User: The target is an acyl carrier protein from Actinomycetes: MRSEPEIREALRRWVLAKATGLEPVELTDQTPLFEERHVRSVHLPELLLLLERLRGAPIDVEDLRPGDFRDIDTLLRRFGDARGLTA

The starting binder is a nanobody, numbered sequentially like the target: QVQLQESGGGLVQAGGSLRLSCTTSGRPSPFHTESWFRQAPGEEREFVGAIAYLSGETYYADSVKGRFTISRDNAKNTFYLQMNSLKTEDTAVYYCAARPSFEYSSSAEDYPYWGQGTQVTVSS

All structures and binding effects here are computed estimates, untested by experiment.

What does Y53M+S55R do in the binder's CDR2?

Model: Tyr53 rests against target Pro66, while Ser55 touches target Phe34 and hydrogen-bonds to Ser41. Predicted affinity is far lower. No reliable pose emerges; arginine may be too long for serine's space, though either mutation could be responsible.

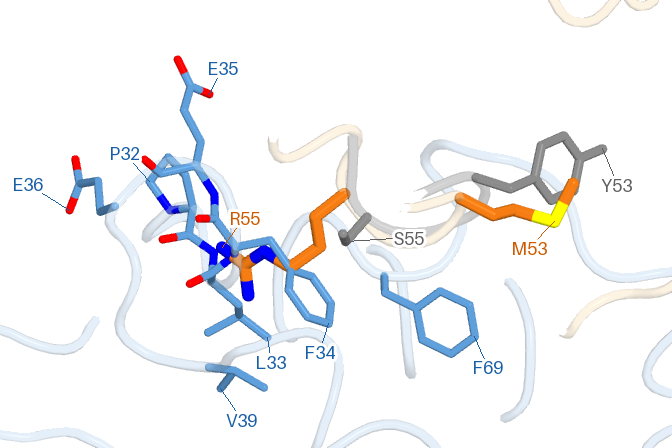
Y53M+S55R overlaid on the parent pose near target Phe34 and Phe69, with old side chains gray, new ones orange and target residues blue. Dashes in these pictures mark polar contacts in a single prediction; the text counts only contacts that most of the models share.

User: What about E57W+E103L?

Model: The binder's Glu57 forms a salt bridge with target Arg40 and hydrogen-bonds to Ser41's backbone and side chain. Glu103, in CDR3, grazes target Val42. The pair is predicted to weaken binding greatly. The pose becomes uncertain, plausibly because tryptophan cannot replace the carboxylate's polar bonds.

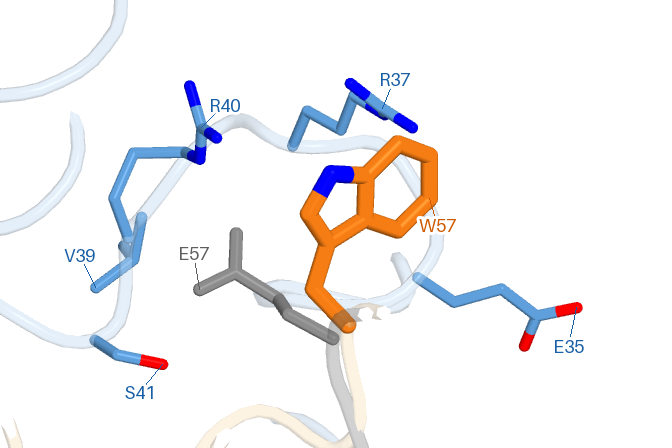
E57W overlaid on the parent pose beside target Arg37, Arg40 and Ser41.

User: And L54Y?

Model: Leu54 of CDR2 nestles among target Leu44, Leu64, Arg65 and Phe69. Tyrosine is computed to be highly unfavorable. The binder has no dependable placement, suggesting that this largely hydrophobic pocket cannot accommodate a rigid ring.

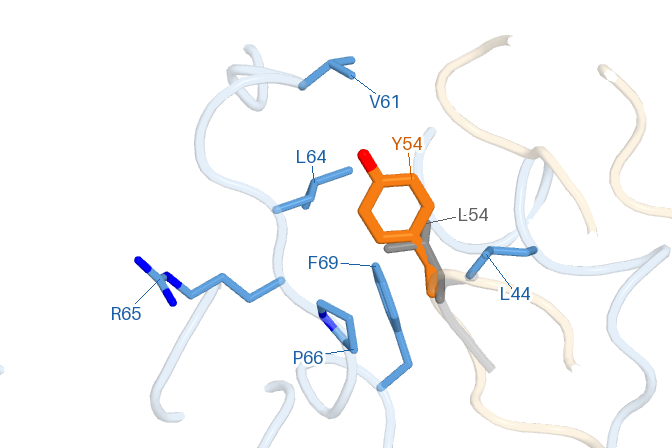
L54Y among target Leu44, Leu64, Arg65 and Phe69.

User: How does P30G+Y59R fare?

Model: Pro30 in CDR1 leans on target Glu62, and Tyr59 in CDR2 brushes target Arg40 and Ser41. Predicted affinity is lower. The new contacts are uncertain, but glycine may loosen the loop, or the added arginine may repel the target's nearby arginines.

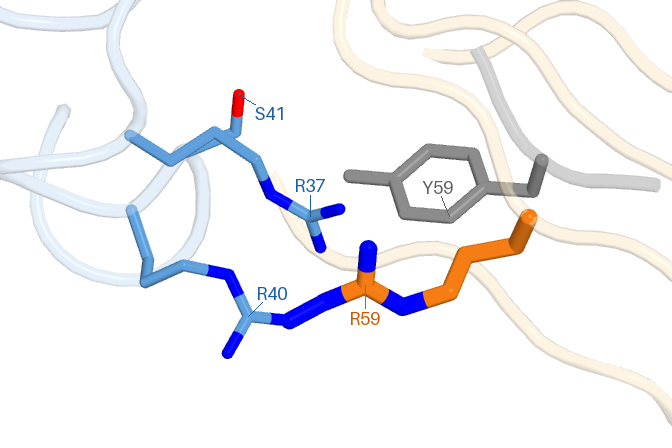
Y59R near target Arg37, Arg40 and Ser41.

User: What happens with L54T+E103M?

Model: The binder's Leu54 occupies the hydrophobic pocket, and its Glu103 just reaches target Val42. This step is predicted to weaken binding sharply. No trustworthy pose results; the smaller, more polar threonine may fill the pocket poorly, although its effect is not isolated.

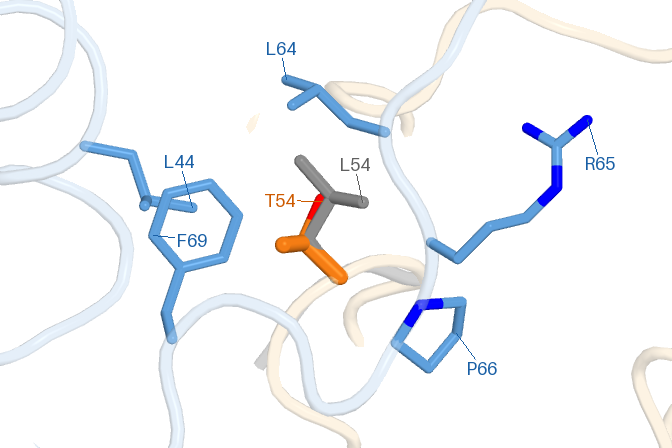
L54T overlaid on the parent pose among target Leu44, Leu64 and Phe69.

User: And A52H+S55W?

Model: In CDR2, Ala52 lightly touches target Ser41, the residue to which Ser55 hydrogen-bonds. The combination is computed to be very unfavorable. The complex is poorly defined, perhaps because the bulky rings crowd a close approach to the target.

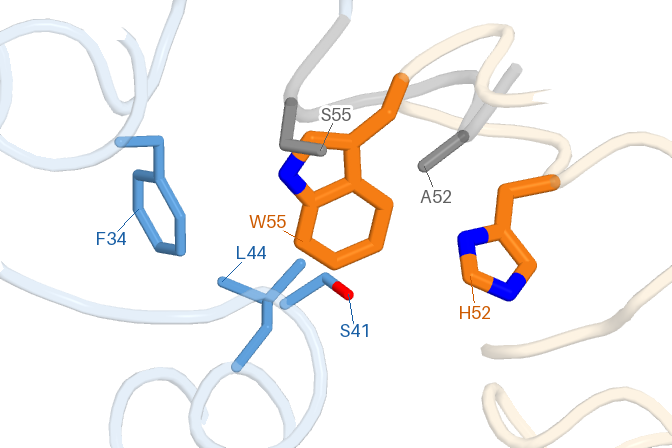
A52H+S55W beside target Phe34, Ser41 and Leu44.

User: What does Y104L change?

Model: Tyr104 in CDR3 makes no lasting target contact. Predicted affinity is essentially unchanged, so the starting design remains the parent sequence. Leu104 grazes target Arg37, the binder's Glu57 and Tyr59 settle against that arginine, and Glu57 also reaches target Phe34. These extra contacts bring no evident benefit.

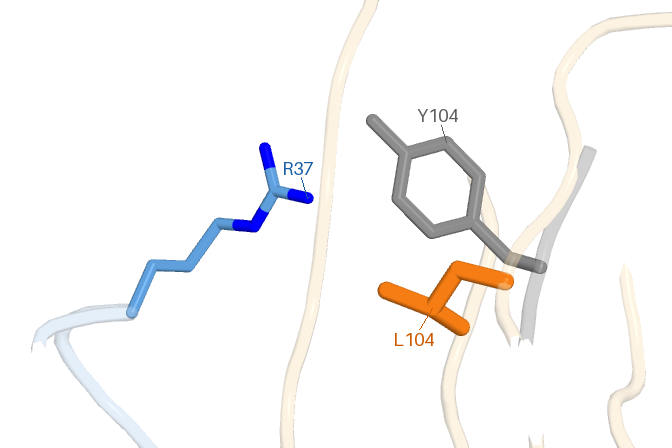
Y104L near target Arg37, with the parent overlaid on the new pose.

User: What about L54F+E103L?

Model: The binder's Leu54 sits in the pocket by target Phe69, while its Glu103 skims target Val42. Predicted affinity is much lower, with no convincing pose. Phenylalanine preserves hydrophobicity, so shape may matter, as with tyrosine, but E103L could also contribute.

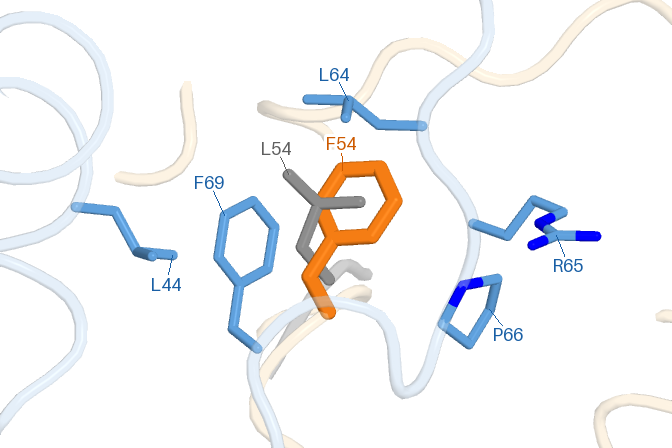
L54F among target Leu44, Leu64 and Phe69.

User: And F102V?

Model: Phe102 in CDR3 lies against Leu44 and Pro45 on a target helix. Valine is predicted to strengthen binding and joins the parent sequence. It contacts target Ser41 and Pro45, while the binder's Thr58 gains a backbone hydrogen bond to target Arg37. The smaller side chain may let the loops seat more comfortably.

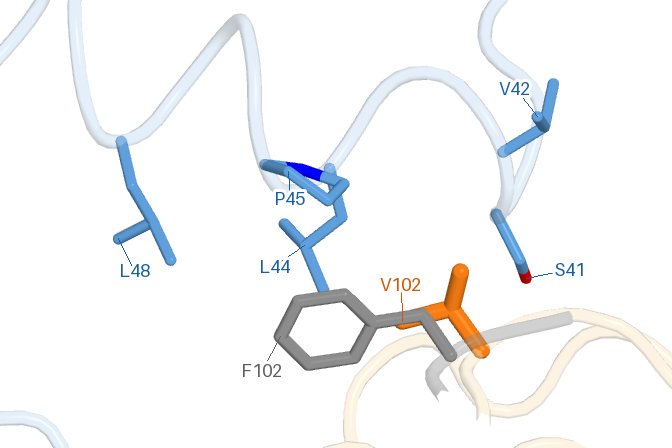
F102V beside target Ser41, Leu44 and Pro45.

User: What does L54G do?

Model: The binder's Leu54 supplies the side chain between target Leu44, Leu64 and Phe69. Removing it is computed to be strongly unfavorable. No clear pose remains, probably because glycine leaves the pocket empty and makes the loop more flexible.

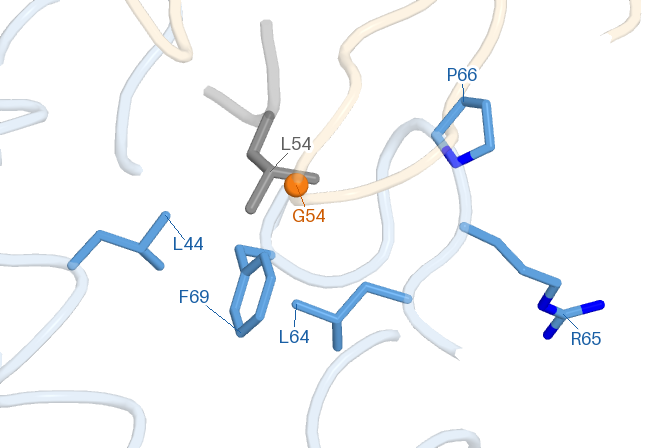
L54G facing target Leu44, Leu64 and Phe69.

User: How about S55T+Y104L?

Model: The binder's Ser55 contacts target Phe34 and Ser41, while its Tyr104 has no consistent partner. Predicted affinity is far higher, and both mutations enter the parent sequence.

Thr55 keeps serine's contacts, including the hydrogen bond, and adds target Leu44; Leu104 brushes target Arg37. The binder's Phe31, Glu57 and Tyr59 gain contacts with target Leu44, Phe34 and Arg37, respectively. Threonine's extra methyl plausibly improves packing without sacrificing the hydroxyl. Y104L alone is neutral in an earlier parent, but S55T is never tested alone, so the credit stays with the pair.

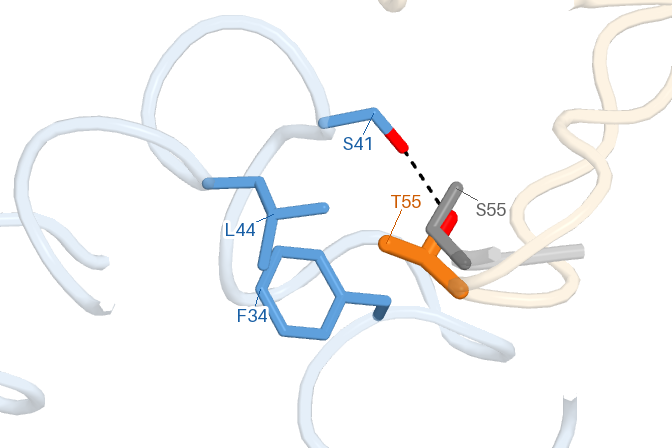
S55T beside target Phe34, Ser41 and Leu44.

User: What follows from F31M+E57Y?

Model: Phe31 in CDR1 covers target Leu44, Leu48 and Val61. The binder's Glu57 now forms salt bridges with target Arg37 and Arg40 while hydrogen-bonding to Ser41. This step is predicted to weaken binding severely. The pose is unreliable, possibly reflecting losses of both aromatic packing and charge pairing.

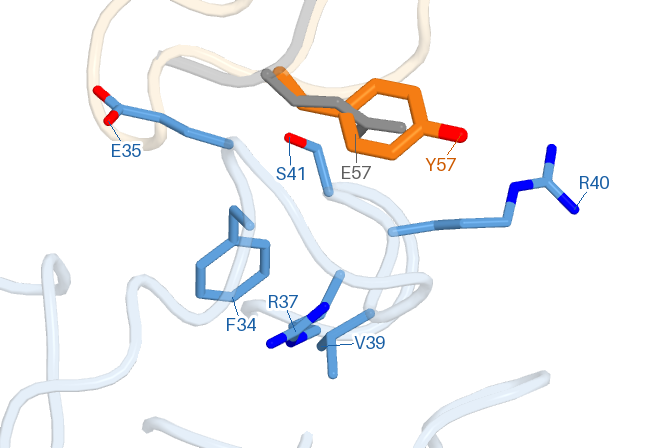
E57Y near target Arg37, Arg40 and Ser41.

User: And E57Y alone?

Model: The binder's Glu57 holds that same polar network and touches target Phe34. Predicted affinity is again far lower, without a credible pose. This mutation is thus damaging by itself, probably because a bulky neutral ring cannot complement the arginines as glutamate does.

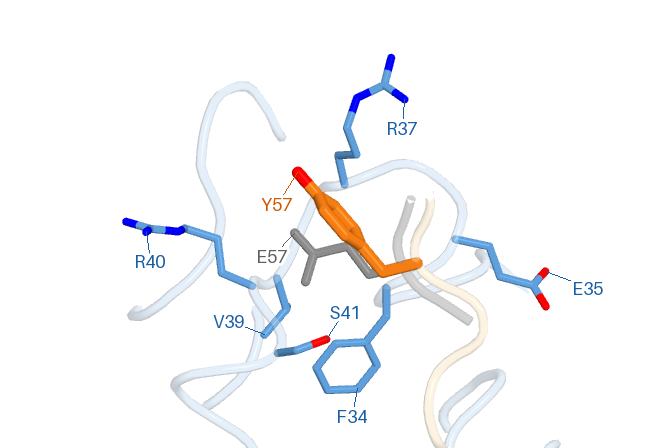
E57Y beside target Phe34, Arg37, Arg40 and Ser41.

User: What about L104W?

Model: The binder's Leu104 only skims target Arg37. Tryptophan is computed to be unfavorable. It finds no stable contact, and the binder's Thr55 loses touch with target Leu44, hinting that bulk here shifts the interface indirectly.

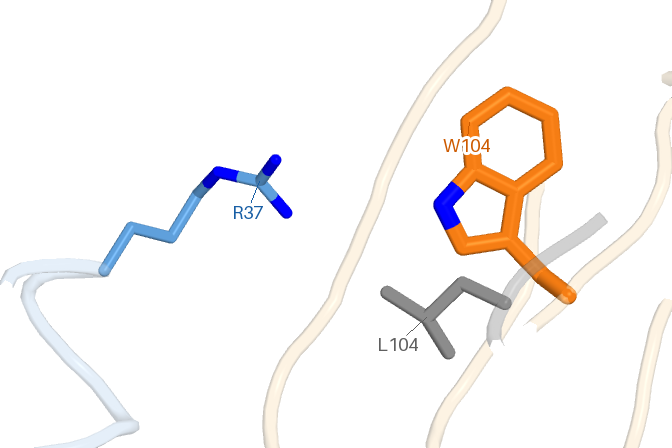
L104W near target Arg37.

User: How does R27N+A52V fare?

Model: Arg27 in CDR1, initially salt-bridged to target Glu62, has no persistent contact in this parent. The binder's Ala52 grazes target Ser41. The pair is computed to be favorable and is carried into the parent sequence. Asn27 also lacks a steady partner, while Val52 rests against target Ser41. Valine may fill a small gap, though the two effects are not separated.

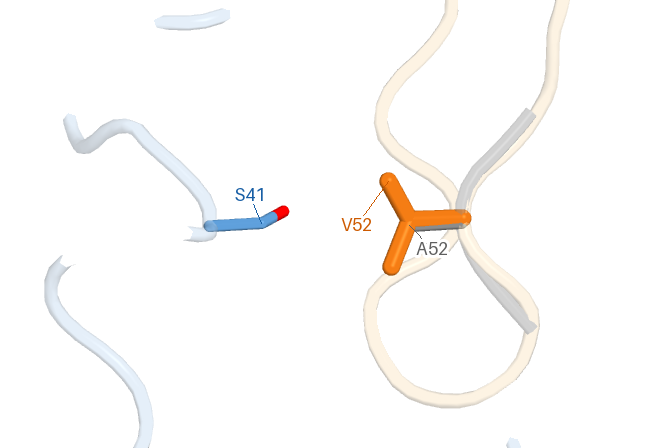
A52V beside target Ser41.

User: And V52N?

Model: The binder's Val52 sits against target Ser41. With asparagine, predicted affinity is lower. It touches the same serine, so contacts alone do not explain the result; partly burying a polar amide may be costly.

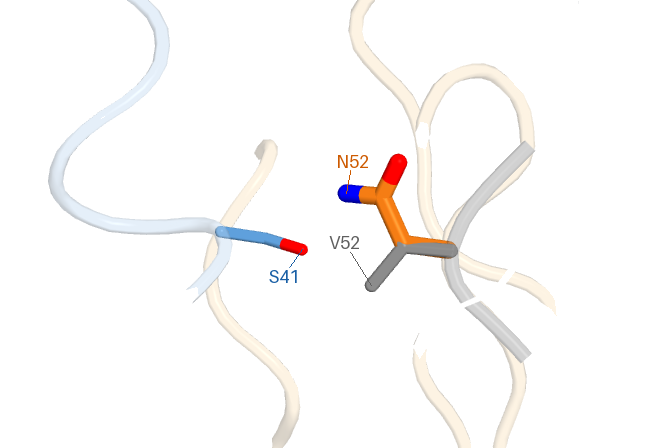
V52N beside target Ser41.

User: What does F31R+E57D do?

Model: The binder's Phe31 covers target Leu44, Leu48 and Val61. Its Glu57 lies along target Phe34, Arg37 and Arg40, pairing with Arg37 and hydrogen-bonding to Ser41. These mutations are predicted to weaken binding greatly.

Arg31 merely brushes target Val61 and Leu64. Asp57 keeps the hydrogen bonds but pairs with target Arg40 and loses glutamate's packing. The binder's Thr55 and Glu103 lose target Leu44 and Val42, respectively, its Val102 shifts from target Ser41 to Leu44 and Pro45, and its Thr58 hydrogen-bonds to target Arg37. A charge facing a hydrophobic patch and a shorter acid may both hurt.

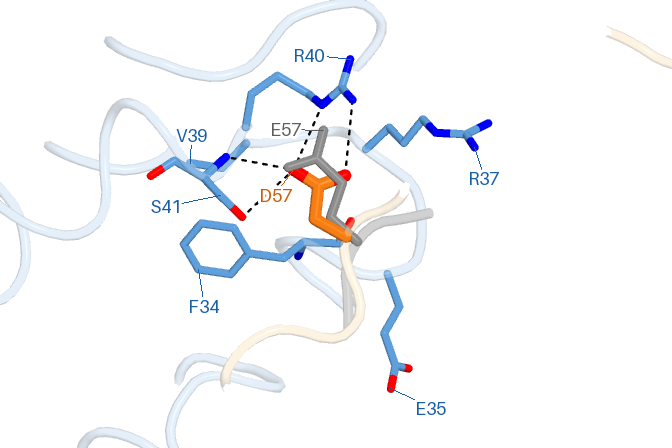
E57D near target Phe34, Arg37, Arg40 and Ser41.

User: And E57D+E103M?

Model: The binder's Glu57 has those same partners, and its Glu103 now rests on target Val42. Predicted affinity is much lower. Met103 retains that contact, while Asp57 again keeps its hydrogen bonds, switches to target Arg40 and loses packing. The binder's Thr58 gains a backbone hydrogen bond to that arginine, and its Val102 leaves target Ser41. Both aspartate variants suggest that reach matters alongside charge, although neither isolates E57D.

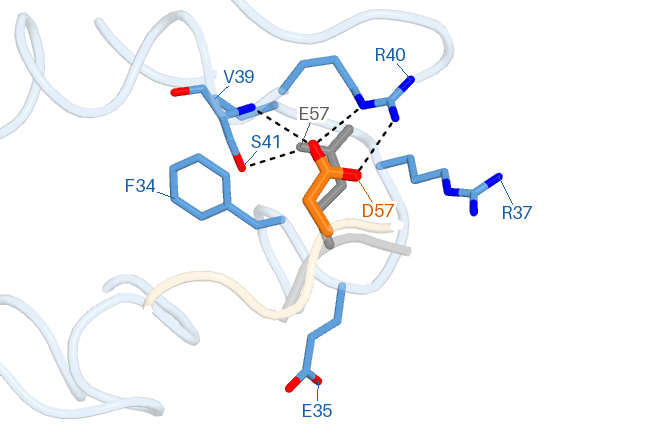
E57D beside target Arg37, Arg40 and Ser41.

User: Which design is best overall, and what does this target want?

Model: R27N+A52V+S55T+F102V+Y104L has a confidently modeled interface and far higher predicted affinity than the start: QVQLQESGGGLVQAGGSLRLSCTTSGNPSPFHTESWFRQAPGEEREFVGAIVYLTGETYYADSVKGRFTISRDNAKNTFYLQMNSLKTEDTAVYYCAARPSVELSSSAEDYPYWGQGTQVTVSS

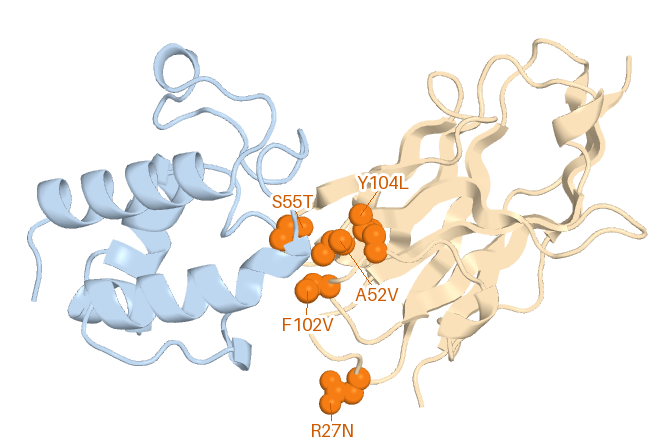
The final complex, with the target pale blue, the binder pale orange and mutated side chains as orange spheres.

The predictions favor an interface centered on CDR2. Leu54 suits the target pocket formed by Leu44, Leu64, Arg65 and Phe69. Glu57 offers the charge and length to pair with target Arg37, lie along Arg40 and hydrogen-bond to Ser41. Thr55 combines a hydroxyl for target Ser41 with packing against Phe34 and Leu44.

Around this core, the favored binder keeps aromatic Phe31 on the target's Leu44, Leu48 and Val61 patch, with compact valines at binder positions 52 and 102 beside target Ser41. Its Tyr53 and framework Asn74 meet target Pro66, and its Glu103 meets target Val42.

In the binder, the predictions argue against rings or smaller residues at 54, replacing glutamate at 57, asparagine at 52 and tryptophan at 104. Paired mutations also suggest avoiding bulk at 55 and positive charge at 31.